# Optimizing a nanobody against an alpha/beta hydrolase

## The starting design and its modelled pose

The target was an alpha/beta hydrolase from Alphaproteobacteria, a member of a large enzyme superfamily that shares a common fold. The sequence used may be a single domain of the protein. The binder was a 122-residue nanobody, and both chains are numbered sequentially from their first residue.

Target sequence: MIVDSLPFLGLLRGPQATVEAITPAAEAMRAKIMGATQEAFAASEGPMMARMIKSKNAHAQQALAAASASDHRVVAQALYDDMTTDARPGLPSITAPVTILYPWDEASGIPQPIGDSFYQSAFAAVPHATFKRIDGSRHFIMIDQPEAFQVAVDGFLKP

Starting binder sequence: QVQLVESGGGLVQAGASLRLSCAASGSISDDGMPLLGWYRQAPGKQRELVAAILHDYGLTNYADSVKGRFTISRDRAKNMVYLQMNSLKPEDTAVYYCNFLNIGFFDDSKSWGQGTQVTVSS

Predicted starting complex, target first:
Amino acid sequence: MIVDSLPFLGLLRGPQATVEAITPAAEAMRAKIMGATQEAFAASEGPMMARMIKSKNAHAQQALAAASASDHRVVAQALYDDMTTDARPGLPSITAPVTILYPWDEASGIPQPIGDSFYQSAFAAVPHATFKRIDGSRHFIMIDQPEAFQVAVDGFLKP
Amino acid sequence: QVQLVESGGGLVQAGASLRLSCAASGSISDDGMPLLGWYRQAPGKQRELVAAILHDYGLTNYADSVKGRFTISRDRAKNMVYLQMNSLKPEDTAVYYCNFLNIGFFDDSKSWGQGTQVTVSS
């Protein structure tokens, strides 16, 4: 099961994106975060998490606290590594059934059919993919829609 | 931030065509997924999506009421977005807004134009 992840973050620039093309942006982002103070980084996590989580429950507060306490230099390198990793060449080799959960939130302004087609195109090389949109959620689907997430996990684990 | 300016609105007869243009100025983020759209708002109604385009993926979406009559397109080199409106009906009367949504790696942004009036007389 894949929970709101792309096989390559460069897909946010288009289907023809390459690691080489996005490496300068990844370097700039890493330098920006590493060059900030830990305090400035921690202060920026509230707005970032609000983009990725709709809910304000205890789990959302725990996620924000963890993000704010993270060493900004470790985060900078991890985000660089994520941006410069293209897993698409490996997708055809996944012979097991894959379920892809992805979010949709009405406030995003993204039409559901466009979001659906984007995720389907991102994983088009997976031979046995099932796509499930979880409405009323952002990136952290398990925090925003815990019941719908649990149903999807249970359905995936049940033969 | 992207600045958006719409043009091409006006008063036309039912069955006519209009082409709306949206000029985008400023830097379009290199770190994001640009979704471009046309919305409309008729008097006393909420703003509704008319058409959207995710150009680099060749993906479009249209409101059911405009399918087959309206076409959204983008000229990337000129930073322009167009809405070709054919077979116009009185119910298409509204203020039309251009919208730019950039879904960045770690931030997003939304920009709206000021709107252009389209009036379709019977």

Every structure and every change in binding described here was computed by a model, and none was measured.

In the starting pose, the nanobody covered a largely nonpolar surface made of target helices and two loops, G14–P15 and G109–P111. Two target arginines, R13 and R51, supplied the positive charge. From CDR1, binder D31 formed a salt bridge with R13, while M33 and L35 lay against L12, F118, I110 and I114. In CDR2, L54, Y57, L59 and N61 reached the G14–P15 loop and the surface around P111, I114, S117 and F118. CDR3 placed F105 against L9, L12 and M83, and F106 against M29 and M48. The backbones of G104, F105 and F106 hydrogen-bonded to R51, which also formed a salt bridge with D108.

Each variant below was built on the incumbent, the best design so far, and compared with it. The starting design was the first incumbent.

## 1. F105D

This variant replaced the CDR3 phenylalanine F105 with aspartate. The edit was predicted to be damaging, and the incumbent was kept. F105 had rested on target L9, L12 and M83, and its backbone had hydrogen-bonded to R51. D105 instead formed a salt bridge with R51, while D108 lost its own. A likely reason is that a charged side chain suited this greasy patch poorly, and the new salt bridge did not make up for the lost nonpolar contact.

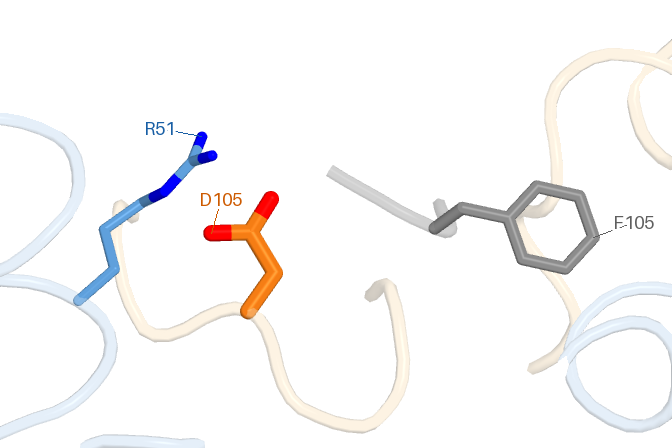
Close-up of F105D with target R51, the old binder laid onto the new pose; the old side chain is gray, the new one orange and the target residue blue. These views use one predicted model apiece and draw its polar contacts as dashes; the text follows the consensus of the predictions, so the two can differ.

## 2. D30E

Here D30, in CDR1, became glutamate. The edit was predicted to be tolerated, with binding essentially unchanged, and the incumbent stayed in place. Before and after, the contact was a hydrogen bond from the binder's backbone to target R13. Because the side chain took no part in that bond and kept its negative charge, a small effect seems reasonable.

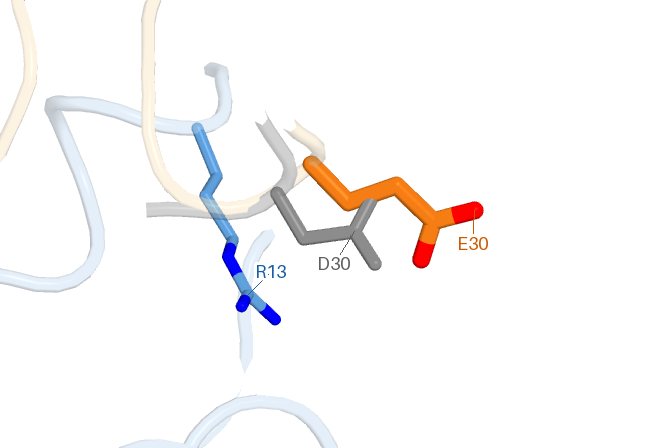
Close-up of D30E with target R13.

## 3. F106L, D107G and D108T

Three neighbouring CDR3 residues changed together: F106 to leucine, D107 to glycine and D108 to threonine. The model expected the set neither to help nor to hurt, so it was not carried forward. L106 kept its contact with target M48 and its backbone hydrogen bond to R51 but lost M29. G107 gave up a marginal contact with R51, and T108 could not maintain the salt bridge that D108 had made there. The result suggests that this salt bridge contributed little to predicted binding, although compensation among the three edits cannot be excluded.

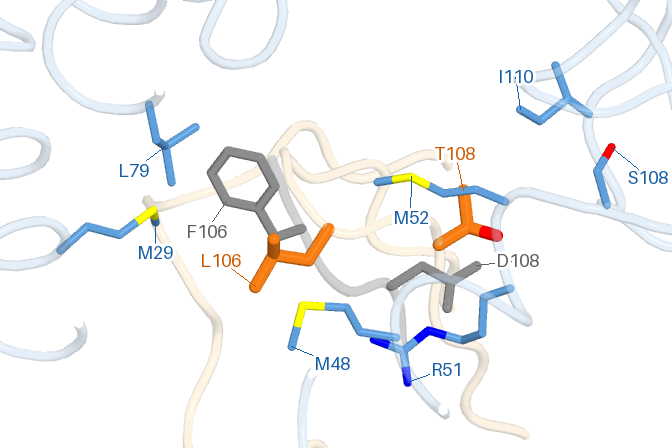
Close-up of F106L and D108T with target M29, M48, R51, M52, L79, S108 and I110.

## 4. L101D

Leucine 101, near the start of CDR3, was replaced with aspartate. This edit was predicted to destabilize the complex, and the incumbent remained. L101 had sat against target G109, whereas D101 made only a marginal contact with S108. The probable cause is the exchange of a nonpolar side chain for a charged one with no positively charged partner in the model.

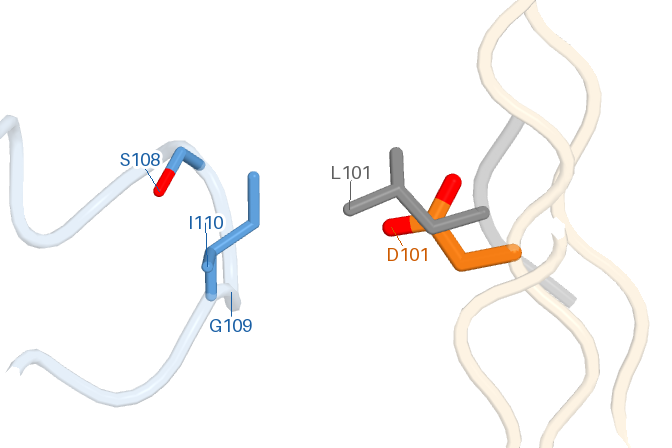
Close-up of L101D with target S108, G109 and I110.

## 5. L101S, F106P and K110N

This variant combined three CDR3 edits: L101 to serine, F106 to proline and K110 to asparagine. Together they were predicted to be severely damaging, and none was retained. S101 lost the contact with target G109. P106 gave up M29, M48 and the backbone hydrogen bond to R51, touching S108 instead. N110 lost the slight contacts K110 had made with A107, S108 and G109, and nearby F105 came away from L9 and M83. The broad loss of nonpolar contact offers a plausible explanation, but the penalty cannot be assigned to one edit.

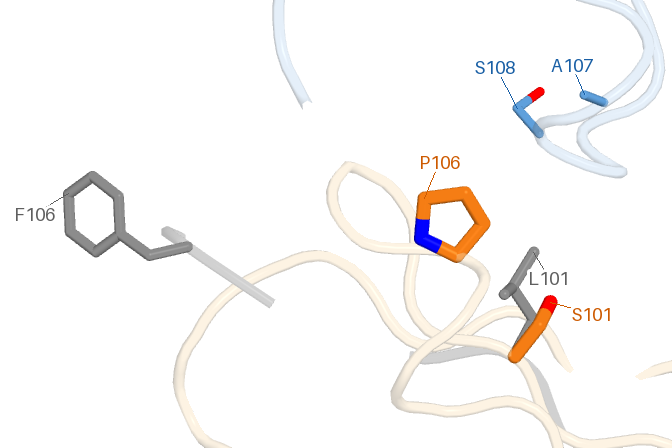
Close-up of F106P and L101S with target A107 and S108, the old binder laid onto the new pose.

## 6. K110S

K110, late in CDR3, was changed to serine on its own. The edit was predicted to be tolerated, with no real change, and the incumbent stood. K110 had only grazed target A107, S108 and G109, and S110 had no lasting contact. The lysine side chain therefore appears to have mattered little. This makes K110N a less likely source of the previous variant's large penalty, though asparagine was not tested alone.

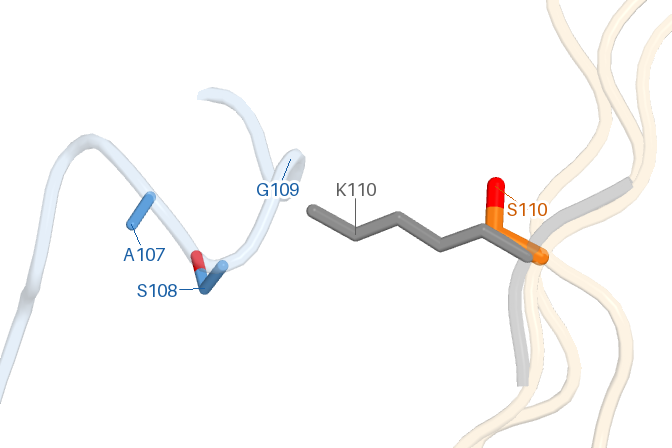
Close-up of K110S with target A107, S108 and G109.

## 7. L35V, Y57A and F106M

One edit fell in each CDR: L35 to valine in CDR1, Y57 to alanine in CDR2 and F106 to methionine in CDR3. The combination was expected to hurt binding badly and was discarded. V35 kept target I114 but lost I110. M106 still covered M29 and M48, without the backbone hydrogen bond to R51. The largest local loss was at position 57, where the tyrosine side chain had hydrogen-bonded to the backbone of L11 and lain against G14, P15 and F118; A57 did none of this. Y57A is thus the leading suspect, but no variant isolated it.

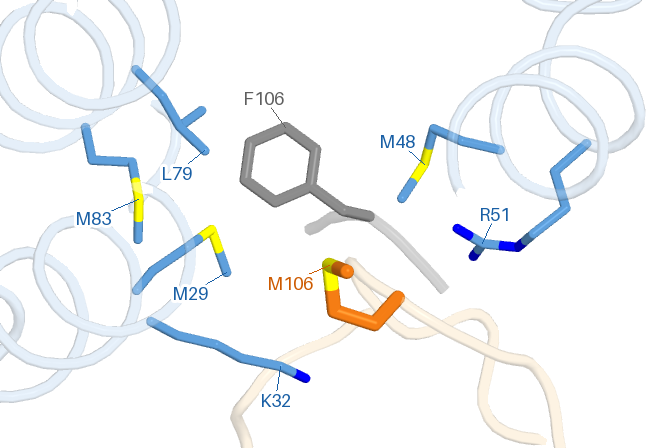
Close-up of F106M with target M29, K32, M48, R51, L79 and M83.

## 8. L35M, F105I and F106L

This variant changed L35 to methionine, F105 to isoleucine and F106 to leucine. The set was predicted to be tolerated, at about the incumbent's level, and was not adopted. M35 kept target I110 and I114 and added P111. I105 retained M83 and its backbone bond to R51 but lost L9 and L12. L106 lost its own bond to R51, kept M29 and M48, and gained L79. All three replacements were nonpolar, which may be why the surface accepted them where it had not accepted aspartate at position 105.

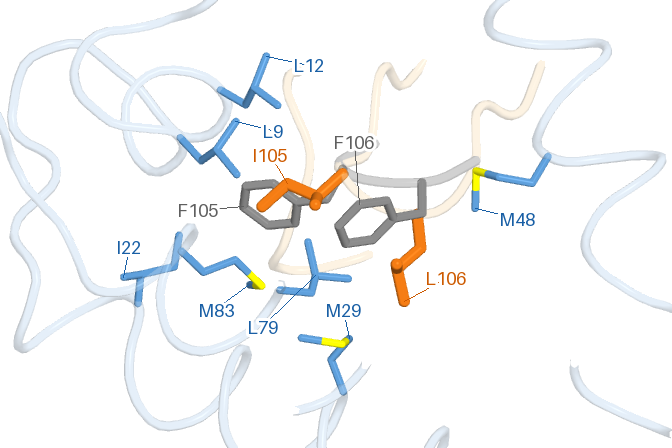
Close-up of F105I and F106L with target L9, L12, I22, M29, M48, L79 and M83.

## 9. M33L, D56Y and F105V

The edits here were M33 to leucine in CDR1, D56 to tyrosine in CDR2 and F105 to valine in CDR3. Taken together, they were predicted to leave binding unchanged, and the incumbent was kept. L33 still met target L12 and F118 but lost the backbone hydrogen bond to L12. V105 kept only its backbone bond to R51. Y56, by contrast, lay against R13 and G14, where D56 had made slight contact. Gains and losses may have cancelled, but this variant alone could not show it.

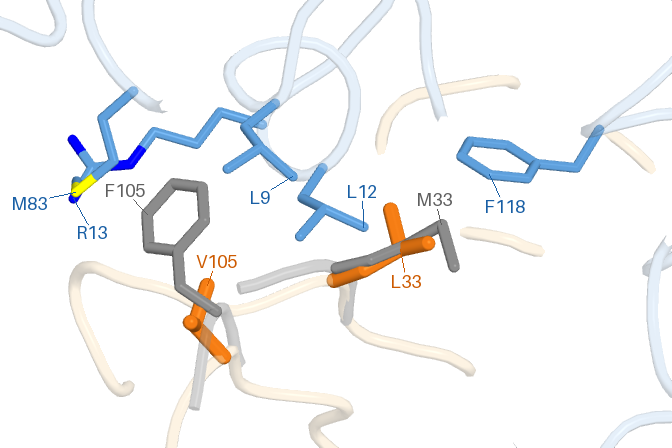
Close-up of F105V and M33L with target L9, L12, R13, M83 and F118.

## 10. L35F, I53T and D56Y

D56Y appeared again, now with L35 changed to phenylalanine and I53 to threonine. The trio was predicted to be damaging, and the incumbent survived. F35 kept target I110 and I114, position 53 had no lasting contact before or after, and Y56 again covered R13 and G14. Elsewhere, L101 lost G109. These contacts do not clearly explain the decline.

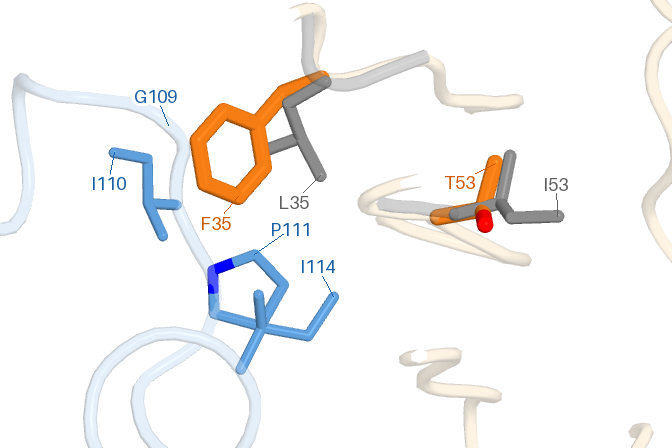
Close-up of L35F and I53T with target G109, I110, P111 and I114.

## 11. T60Q

T60, in CDR2, became glutamine. The model predicted no meaningful change, and the edit was not carried forward. Both side chains made only marginal contact with target I114. At such a peripheral position, exchanging one uncharged polar residue for another probably had little to act on.

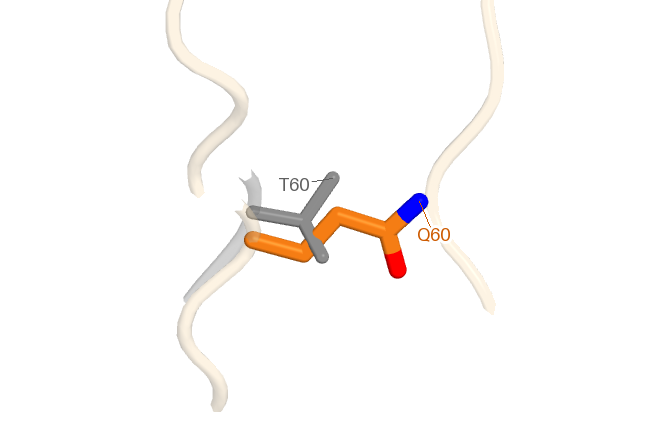
Close-up of T60Q, with no target residue close enough to be drawn.

## 12. D56T

Position 56 was next given a threonine by itself. This edit was predicted to be tolerated, neither better nor worse, so D56 stayed. D56 had only brushed target R13, G14 and P15. The T56 side chain hydrogen-bonded to the backbone of R13 and rested against that residue. The added contact brought no predicted gain, and the contacts do not say why.

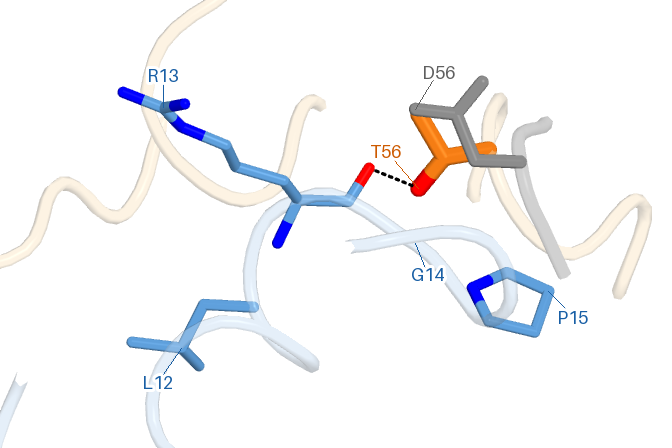
Close-up of D56T with target L12, R13, G14 and P15.

## 13. D56Y

This variant tested tyrosine at position 56 alone. The edit was predicted to be advantageous, and the variant became the new incumbent. Y56 lay against target R13 and G14, and nearby L54 gained F118. In exchange, M33 lost its backbone bond to L12, and framework residue L49 lost P111. The broad aromatic ring probably covered this edge of the site better than aspartate had. The result also implies that the edits accompanying D56Y in the two earlier combinations carried a predicted cost.

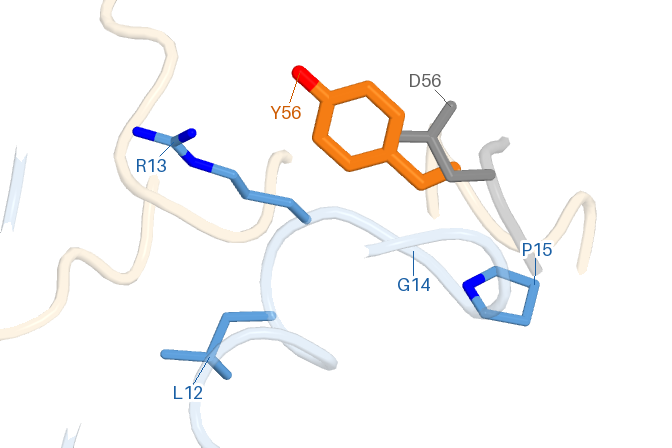
Close-up of D56Y with target L12, R13, G14 and P15.

## 14. D30E, Y56R and G104A

Three edits were made to the new incumbent: D30 to glutamate, Y56 to arginine and G104 to alanine. Together they were predicted to destabilize the complex, and the incumbent was kept. E30 and A104 preserved the backbone hydrogen bonds to target R13 and R51. R56 still touched R13 and G14, and its side chain bonded to the backbone of R13. Placing one positive charge beside another may have been unfavourable, but Y56R was not tested alone.

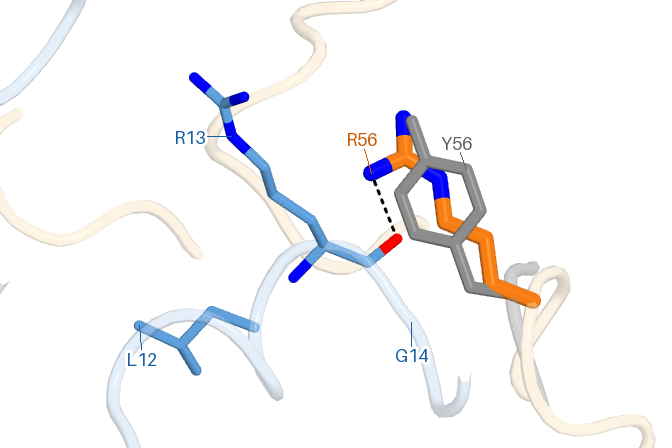
Close-up of Y56R with target L12, R13 and G14.

## 15. D30P, L59F and F106L

This variant changed D30 to proline, L59 to phenylalanine and F106 to leucine. The combination was predicted to stabilize the complex and became the incumbent. P30 lost the backbone hydrogen bond to target R13, although neighbouring D31 now formed a salt bridge with that arginine. F59 kept S117 and added F118 and S121. L106 lost L79 but retained M29, M48 and the backbone bond to R51. The larger aromatic side chain at position 59 offers a plausible source of the gain, but the three edits were not separated.

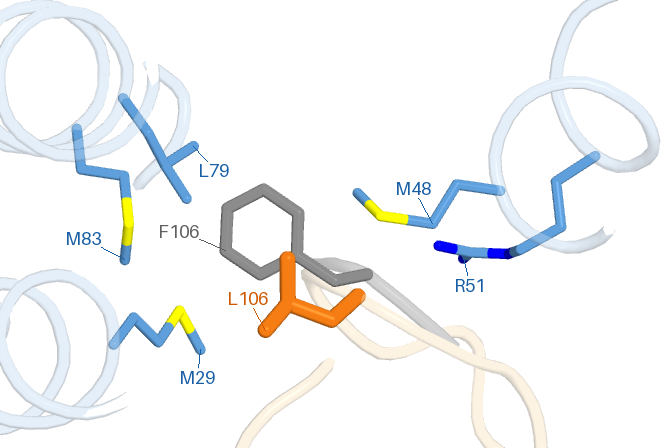
Close-up of F106L with target M29, M48, R51, L79 and M83.

## 16. N61G

N61, at the end of the CDR2 contact region, was changed to glycine. The edit was predicted to be tolerated, with binding about the same, and the incumbent was retained. N61 had lain against target P111, P113 and I114, while G61 only grazed P111 and I114. A52 picked up a contact with P111. The asparagine side chain therefore seems to have added little to predicted binding.

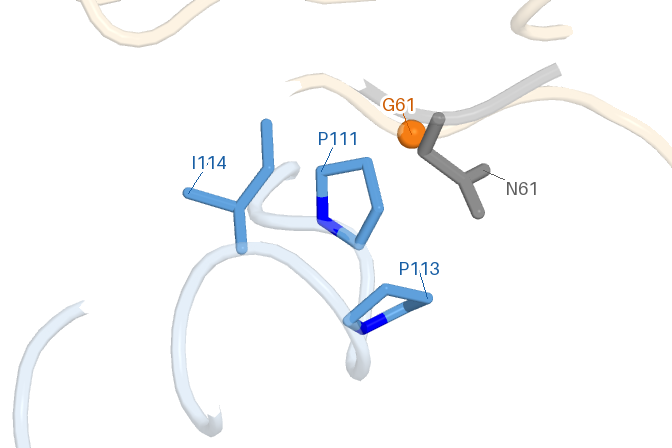
Close-up of N61G with target P111, P113 and I114.

## The final design

The best design overall was the variant from section 15, which carried D30P, D56Y, L59F and F106L relative to the start. It was predicted to bind better than the starting design, and its modelled interface was confident.

Final binder sequence: QVQLVESGGGLVQAGASLRLSCAASGSISPDGMPLLGWYRQAPGKQRELVAAILHYYGFTNYADSVKGRFTISRDRAKNMVYLQMNSLKPEDTAVYYCNFLNIGFLDDSKSWGQGTQVTVSS

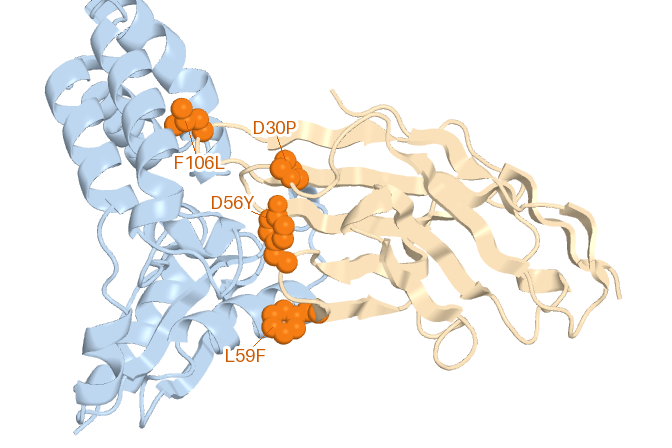
The whole final complex, with the target pale blue, the binder pale orange and the side chains that differ from the start shown as orange spheres.

## What this target wants from a binder

The predictions favor a broad nonpolar face with a few polar anchors. In CDR3, position 105 should stay nonpolar: aspartate was damaging, whereas isoleucine and valine were accepted within combinations. Position 106 accepted leucine in several combinations, while proline appeared only in a severely damaging set. Position 101 also favors a nonpolar residue over aspartate.

In CDR2, tyrosine at position 56 has the clearest support, since it helped alone; threonine was neutral, and arginine came with a loss in a combination. Phenylalanine at 59 is promising but was never isolated. Y57 is best kept, because its removal coincided with a severe predicted loss, though other edits were present.

In CDR1, L35 is a sensible default: methionine was tolerated in a combination, while valine and phenylalanine appeared in poorer ones. An acidic residue at 31 suits target R13, judging by contacts alone, as D31 was never varied. The D108 salt bridge with R51 seems dispensable, and positions 60, 61 and 110 leave room for change. Above all, the predictions advise against placing negative charge in the nonpolar patches, even where it can form a new salt bridge.